# An antibody Fv against a bacterial DUF2922 protein

Our target is a bacterial protein containing a DUF2922 domain, and the sequence may cover just one domain of it.

Target sequence: MGERRFFKVLVYEGGEEPKVEVTVPLKLAKWALKILPVVKGEVEKHADLDFESLKELLEEGFNELEELEPLDLVKVNDGDTRVRIAIE

The site is a largely helical stretch with an adjoining loop and strand, where glutamates alternate with patches of leucine. Our binder is an antibody Fv.

Starting design: VH: QVQLQESGPGLVAPSQSLSITCTVSGFSLTHFSVNWVRQPPGKGLEWLGMIDTQGRTGYNSALKSRLSISKDNSKSQVFLKMNSLHTDDTARYYCARLTFMAFQYWGQGTTLTVSS VL: DIVLTQSPASLSASVGETVTITCRASGNVGKHFAWYQQKQGKSPQLLVYYAKFLFDGVPSRFSGSGSGTQYSLKINSLQPEDFGSYYCQHGTGTPSTFGGGTKLEIK

Backbone model:
């Protein structure tokens, strides 16, 4: 019985609970980034994030992803908005 | 908690050999590559070599003839051996874990002094 | 082998200033580029990987940029804890190399 690992995108707007929460199994993370345009749009509203480079990094390091310790890849704080992209 | 720790002899005479051990915890050597880097006193960082998840090695071309890197996955240890030591090999020696093509975690380093 | 030419070799600045450190590669290294900070007597610490991503815990006043053969680390609004040495580093493959370093000192 294996522990499931997740790729998460979280957007907070002034509270402790995320307004946007996308959670996918880690093995699907690079695929999910290709088909989740609302996540890209919402993140880019709050962060100058090179989403193409992030996608490339995840694709190149796919085999490392499942073995990583929990890690925040992106954290943005902009006024009341917080964006977190993480491996859990 | 990912940790790396180097241990070595401290002081060695010229022409002898160095053996330094990197003991890792919080991750498996079958999942991550480990690299060796040294820093002479007051100088910059110099990459020495690496060993990958499958046991394949790569070395700094200027030092390749004197270096050997090996590991024991079951003991969580990586070994650096350097032959024919010179006083110029005096440095602090680090091991570091490679993740996403960068050295995310470093040991505290161990100092080697090569002196007669 | 790829040679990294890091500049300046030393830099004096005041708290609150913005500084930029540059690194030029002798050939295209892509996005496999990193920056490290080293304080006196300590191990290097990763700041930036994949040319522009900040490692966990690194303050947002740090930013990395560049592509191809030209890369920069920018530090906005310097703080007292930012003084120390900085190193660029390319890629993995063989060989991996470091720039010569930049010592950032308080003015």
């Amino acid at each position: 019985m294996g522990e499931r690992r997740f790729f998460k995108v979280l957007v907070y707007e002034g509270g402790e609970e995320p307004k946007v929460e996308v959670t996918v199994p880690l093995k699907l993370a690079k695929w999910a980034l290709k088909i989740l345009p609302v996540v890209k749009g919402e993140v880019e509203k709050h962060a100058d994030l090179d989403f193409e480079s992030l996608k490339e990094l995840l694709e190149e390091g796919f085999n490392e992803l499942e073995e990583l310790e929990p890690l925040d890849l992106v954290k943005v704080n902009d006024g009341d908005t917080r964006v977190r992209i993480a491996i859990e | 908690q990912v940790q790396l720790q180097e241990s070595g002899p401290g002081l060695v005479a010229p022409s002898q050999s160095l053996s330094i051990t990197c003991t890792v915890s919080g991750f498996s050597l079958t999942h991550f590559s480990v690299n060796w880097v040294r820093q002479p006193p007051g100088k910059g960082l110099e990459w020495l070599g690496m060993i990958d998840t499958q046991g394949r090695t790569g070395y700094n071309s200027a030092l390749k003839s004197r270096l050997s890197i090996s590991k024991d996955n079951s003991k969580s240890q990586v070994f650096l051996k350097m032959n024919s030591l010179h006083t110029d090999d005096t440095a602090r020696y680090y091991c570091a874990r490679l993740t996403f093509m960068a050295f995310q975690y470093w040991g505290q380093g161990t100092t080697l002094t090569v002196s007669s | 082998d790829i040679v990294l030419t890091q500049s300046p070799a030393s830099l004096s600045a005041s708290v609150g200033e913005t500084v930029t450190i540059t690194c030029r590669a002798s050939g295209n290294v892509g996005k496999h580029f990193a920056w490290y900070q080293q304080k006196q007597g300590k191990s290097p610490q990763l700041l930036v990987y994949y040319a522009k991503f900040l490692f966990d815990g690194v303050p947002s006043r740090f930013s990395g940029s560049g592509s191809g053969t030209q890369y920069s680390l920018k530090i906005n609004s310097l703080q007292p804890e930012d003084f120390g040495s900085y190193y660029c580093q390319h890629g993995t493959g063989t060989p991996s190399t470091f720039g010569g370093g930049t010592k950032l000192e308080i003015k």

Binder residues carry HC for heavy chain or LC for light chain, numbered sequentially along each; the others are the target's. None of these binders has been made or tested, so every structure and binding effect is a prediction.

## 1. HC R97->K / LC Y50->R

With HC R97->K / LC Y50->R, the predicted affinity for the target falls sharply. In the start, HC R97 in CDR-H3 forms a salt bridge with target E69. LC Y50 in CDR-L2 lies against target S53, L57 and E60, and hydrogen bonds to E60. Positive charges look reasonable beside glutamates, yet the variant cannot be placed reliably, and we cannot separate the two swaps.

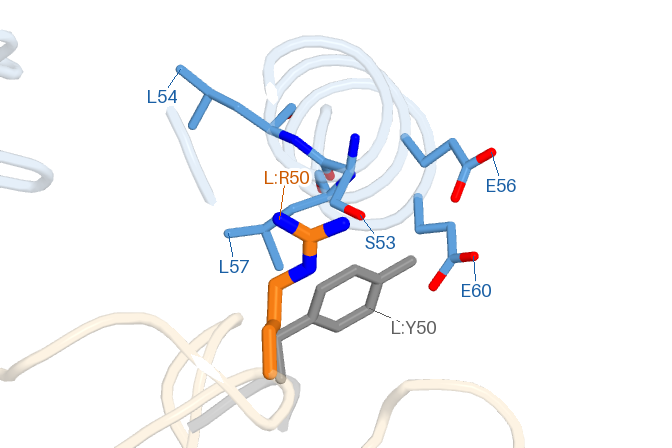
LC Y50->R laid onto the earlier pose near target S53, L57 and E60, with the old side chain gray, the new one orange and target residues blue. The close-ups each come from a single predicted structure, whose polar contacts are dashed; the text goes by what most predictions agree on, which may be fewer bonds.

## 2. LC Y50->L

Grafting LC Y50->L onto the running best, still the start, greatly loosens its predicted grip. Leucine could suit target L57, but it has no flat ring and no hydroxyl for E60. No dependable pose emerges, which suggests that hydrophobicity alone is insufficient here.

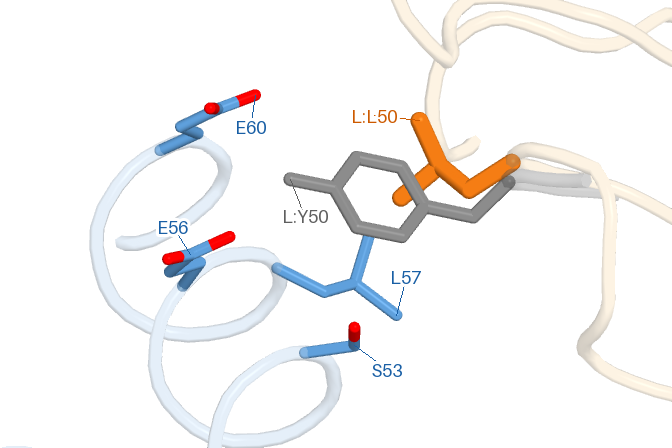
LC Y50->L laid onto the earlier pose beside target S53, E56, L57 and E60.

## 3. LC Y50->S

With LC Y50->S, the binder is expected to bind far less avidly. Serine keeps a hydroxyl, but probably cannot reach target E60 or cover L57, and the pose is again uncertain. Tyrosine seems to supply both reach and surface.

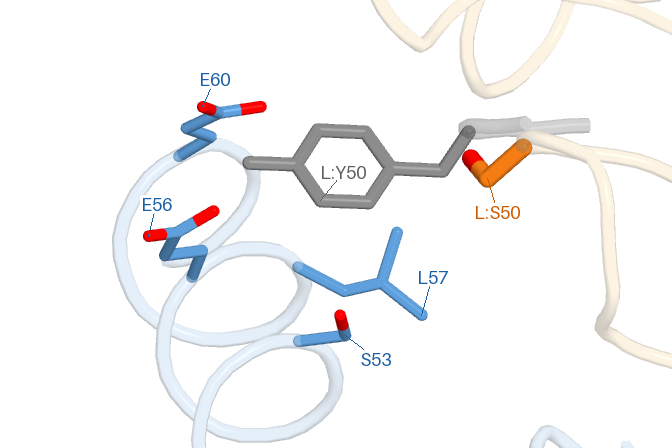
LC Y50->S with target S53, E56, L57 and E60.

## 4. HC Y105->I / LC Y50->F / LC F53->H

The HC Y105->I / LC Y50->F / LC F53->H variant is predicted to be a much worse binder than the running best. It removes the hydroxyls that bond HC Y105, in CDR-H3, to target E69 and LC Y50 to E60. It also makes LC F53, a CDR-L2 ring resting on target S53, L54 and L57, more polar. With no trustworthy pose, we cannot say which change matters.

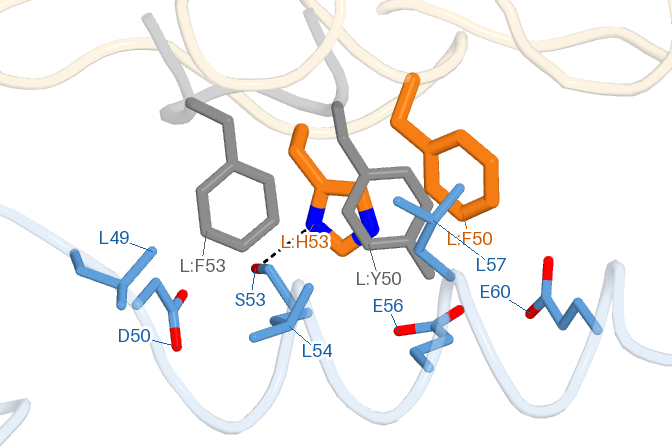
LC Y50->F / LC F53->H near target S53, L54, L57 and E60.

## 5. LC Y50->L / LC F55->I

Bearing LC Y50->L / LC F55->I, the binder is computed to bind much less strongly, and its placement is unresolved. LC F55 in CDR-L2 only grazes target L71 in the start. The LC Y50 swap was already costly alone, so we learn little about the isoleucine.

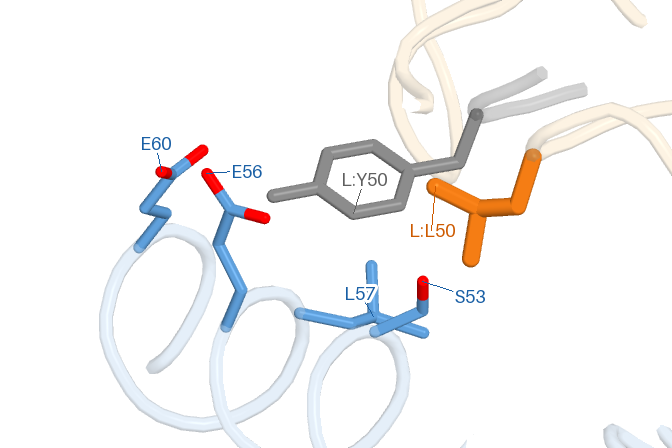
LC Y50->L beside target S53, E56, L57 and E60.

## 6. HC H31->F / LC L54->V

With HC H31->F / LC L54->V, the predicted affinity falls. HC H31 in CDR-H1 leans on target E67 and hydrogen bonds to it, a bond phenylalanine cannot make. LC L54 in CDR-L2 merely brushes target L73, though it might help shape its loop. The variant has no reliable pose, so the cause stays open.

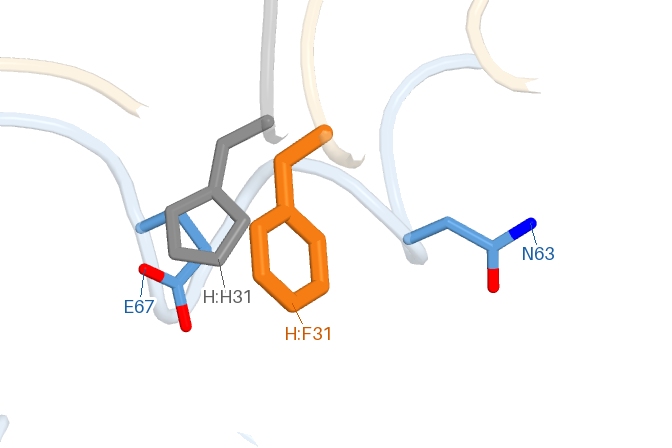
HC H31->F with target N63 and E67.

## 7. HC F100->I / HC Y105->F / LC F53->D

Grafting HC F100->I / HC Y105->F / LC F53->D onto the running best loosens its modelled grip severely. HC F100 in CDR-H3 covers target L57, G61, L65 and L68, while its backbone bonds to E64. Isoleucine reshapes that contact, HC 105 loses its hydroxyl, and aspartate brings a charge beside the leucines of an acidic target. That last change looks unfavorable, but none is isolated and no clear pose results.

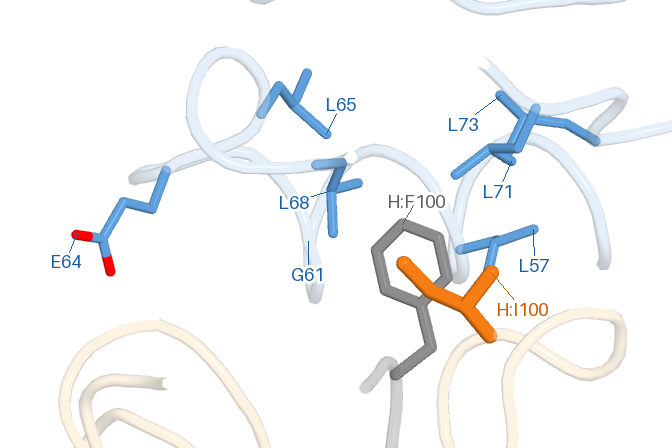
HC F100->I among target L57, G61, E64, L65 and L68.

## 8. HC F100->L / HC Y105->G

With HC F100->L / HC Y105->G, the binder is expected to bind more avidly. HC L100 keeps the backbone bond to target E64 and rests on L68, while HC G105 gives up the contact with E69. Elsewhere, HC T99 gains a hydrogen bond to target E64, and LC D56 one to the backbone of target D72. Smaller side chains may let the loop settle differently, though neither swap earns the credit alone. Both carry forward.

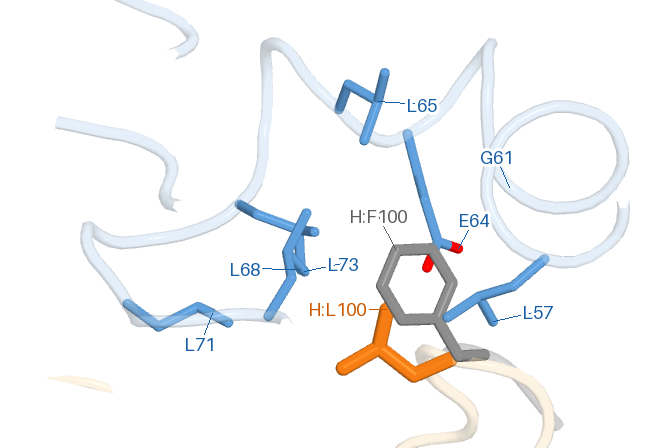
HC F100->L among target L57, E64, L65 and L68.

## 9. HC L98->Q

The HC L98->Q variant is predicted to be a better binder than the running best. This CDR-H3 leucine had no lasting target contact, and glutamine only skims E64. The light chain shifts more: LC H32 now lies against target E60, LC F53 against L49 and LC F55 against L71, while LC Y50 leaves S53. The benefit is probably indirect, and the swap stays.

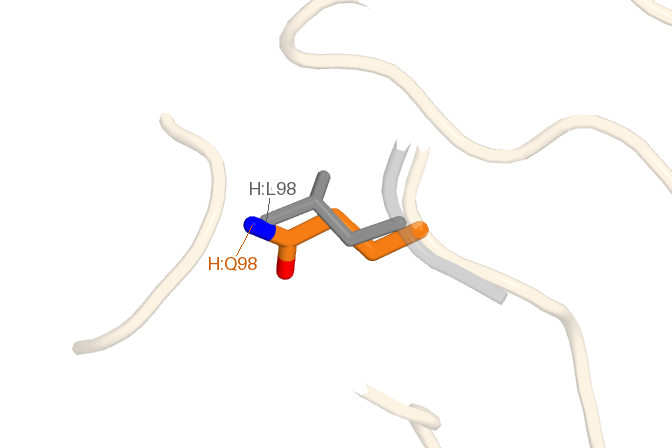
HC L98->Q, with no target residue close enough to be drawn.

## 10. HC T99->V

Bearing HC T99->V, the binder binds with about the same predicted strength. Threonine and valine have similar shapes, and both rest on target L68, so the hydroxyl seems dispensable. Other contacts trade places, with HC L100 moving from target L68 to L57. The running best keeps its threonine.

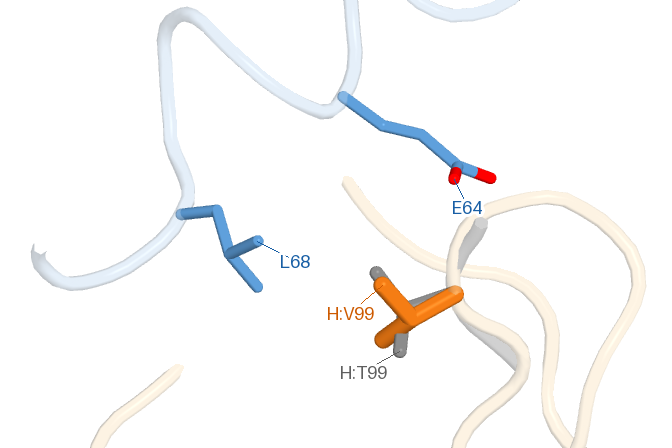
HC T99->V beside target E64 and L68.

## 11. LC Y49->S

With LC Y49->S, the predicted affinity falls steeply. This framework tyrosine touches target L57, whereas serine makes no persistent contact. LC H32, LC F53 and LC F55 also lose the contacts they gained in design 9, and new ones from LC Y50 and LC K52 evidently do not compensate. The ring may buttress the neighboring binding residues.

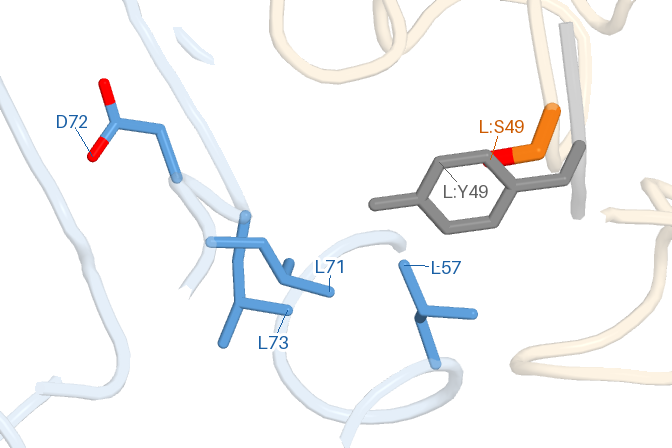
LC Y49->S near target L57, L71, D72 and L73.

## 12. HC L100->F / HC A102->S / LC G93->K

Grafting HC L100->F / HC A102->S / LC G93->K onto the running best greatly loosens its predicted grip, leaving no credible pose. HC L100 sits against target L65, L68 and L71 in the running best. HC A102 in CDR-H3 and LC G93 in CDR-L3 have no steady target contacts. Phenylalanine was accommodated in the start, so the contacts do not explain this loss.

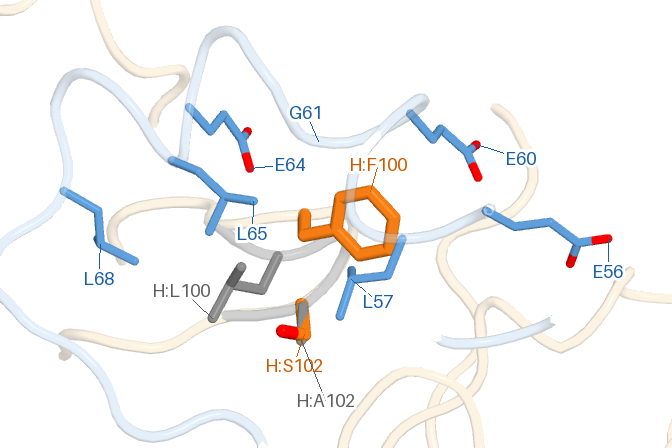
HC L100->F / HC A102->S laid onto the earlier pose near target L57, E64, L65 and L68.

## 13. HC H31->Y / HC T99->V / HC Q104->F

With HC H31->Y / HC T99->V / HC Q104->F, the binder is expected to bind more avidly. HC Y31 lies against target E67 without the histidine's hydrogen bond, and HC V99 stays on L68. In CDR-H3, HC Q104 hardly reached target E69, whereas HC F104 meets L71. HC L100 moves from target L68 to L57, LC Y49 leaves L57, and LC K52 reaches L49. Valine alone was neutral, so the new rings plausibly help, although neither is tried alone. All three swaps carry forward.

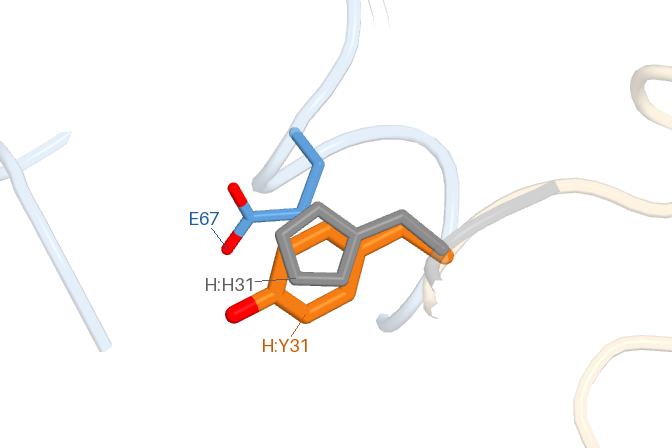
HC H31->Y beside target E67.

## 14. HC R97->N / LC Y50->K / LC F53->L

The HC R97->N / LC Y50->K / LC F53->L variant is predicted to be a far worse binder than the running best. It removes the charge facing target E69, the tyrosine bonded to E60, and a ring that now spans L49, S53, L54, L57 and L73. Any of these could account for the loss, and the pose is too uncertain to tell us more.

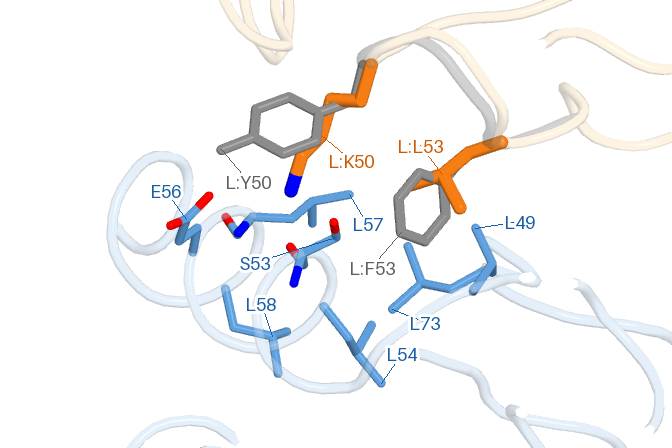
LC F53->L / LC Y50->K laid onto the earlier pose near target L49, L54, L57 and L73.

## 15. HC R97->Q

Bearing HC R97->Q, the binder is computed to bind much less strongly. Neutral glutamine loses the salt bridge to target E69 and finds no steady contact. LC K52 and LC F53 also let go of target L49, and LC F55 of L71. The arginine appears to anchor the wider interface.

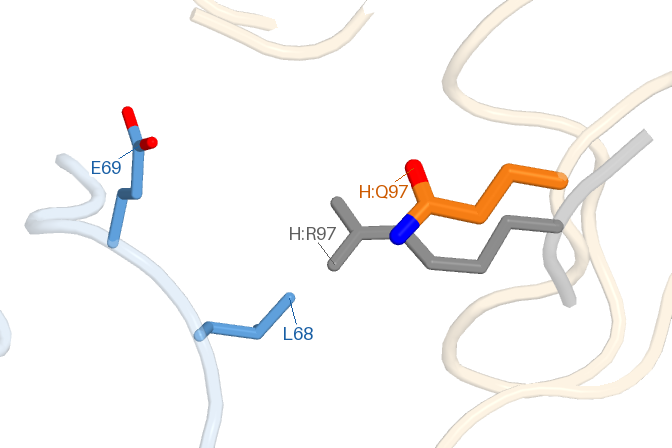
HC R97->Q near target L68 and E69.

## What this target wants

The best overall is design 13, with a confidently modelled interface and far better predicted binding than the start. It carries HC H31->Y / HC L98->Q / HC T99->V / HC F100->L / HC Q104->F / HC Y105->G, and the original light chain.

Final design: VH: QVQLQESGPGLVAPSQSLSITCTVSGFSLTYFSVNWVRQPPGKGLEWLGMIDTQGRTGYNSALKSRLSISKDNSKSQVFLKMNSLHTDDTARYYCARQVLMAFFGWGQGTTLTVSS VL: DIVLTQSPASLSASVGETVTITCRASGNVGKHFAWYQQKQGKSPQLLVYYAKFLFDGVPSRFSGSGSGTQYSLKINSLQPEDFGSYYCQHGTGTPSTFGGGTKLEIK

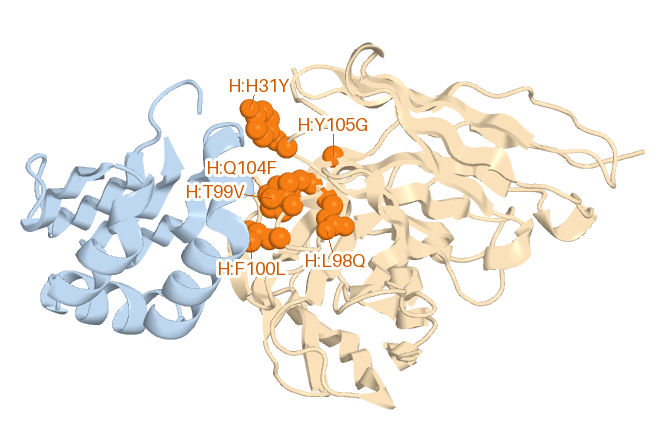
The final complex, target pale blue and binder pale orange, with side chains that differ from the start as orange spheres.

The predictions favor arginine at HC 97 to pair with target E69, and tyrosine at LC 50 to cover L57 and bond to E60. They also favor keeping the ring at LC 49, perhaps as support. Around these, LC K31 pairs with target E56, and LC H32 bonds to E60.

The target's leucines appear to suit nonpolar partners: LC F53 across the patch around L54, HC L100 at L57, valine or similarly shaped threonine at HC 99 for L68, and HC F104 at L71. Glutamine is favored over leucine at HC 98, while HC Y31 and HC G105 have support only in combination.

The predictions argue against neutralizing HC 97, shrinking LC 49 to serine, or replacing LC Y50. Changing LC F53 also looks risky, though it was never tried alone.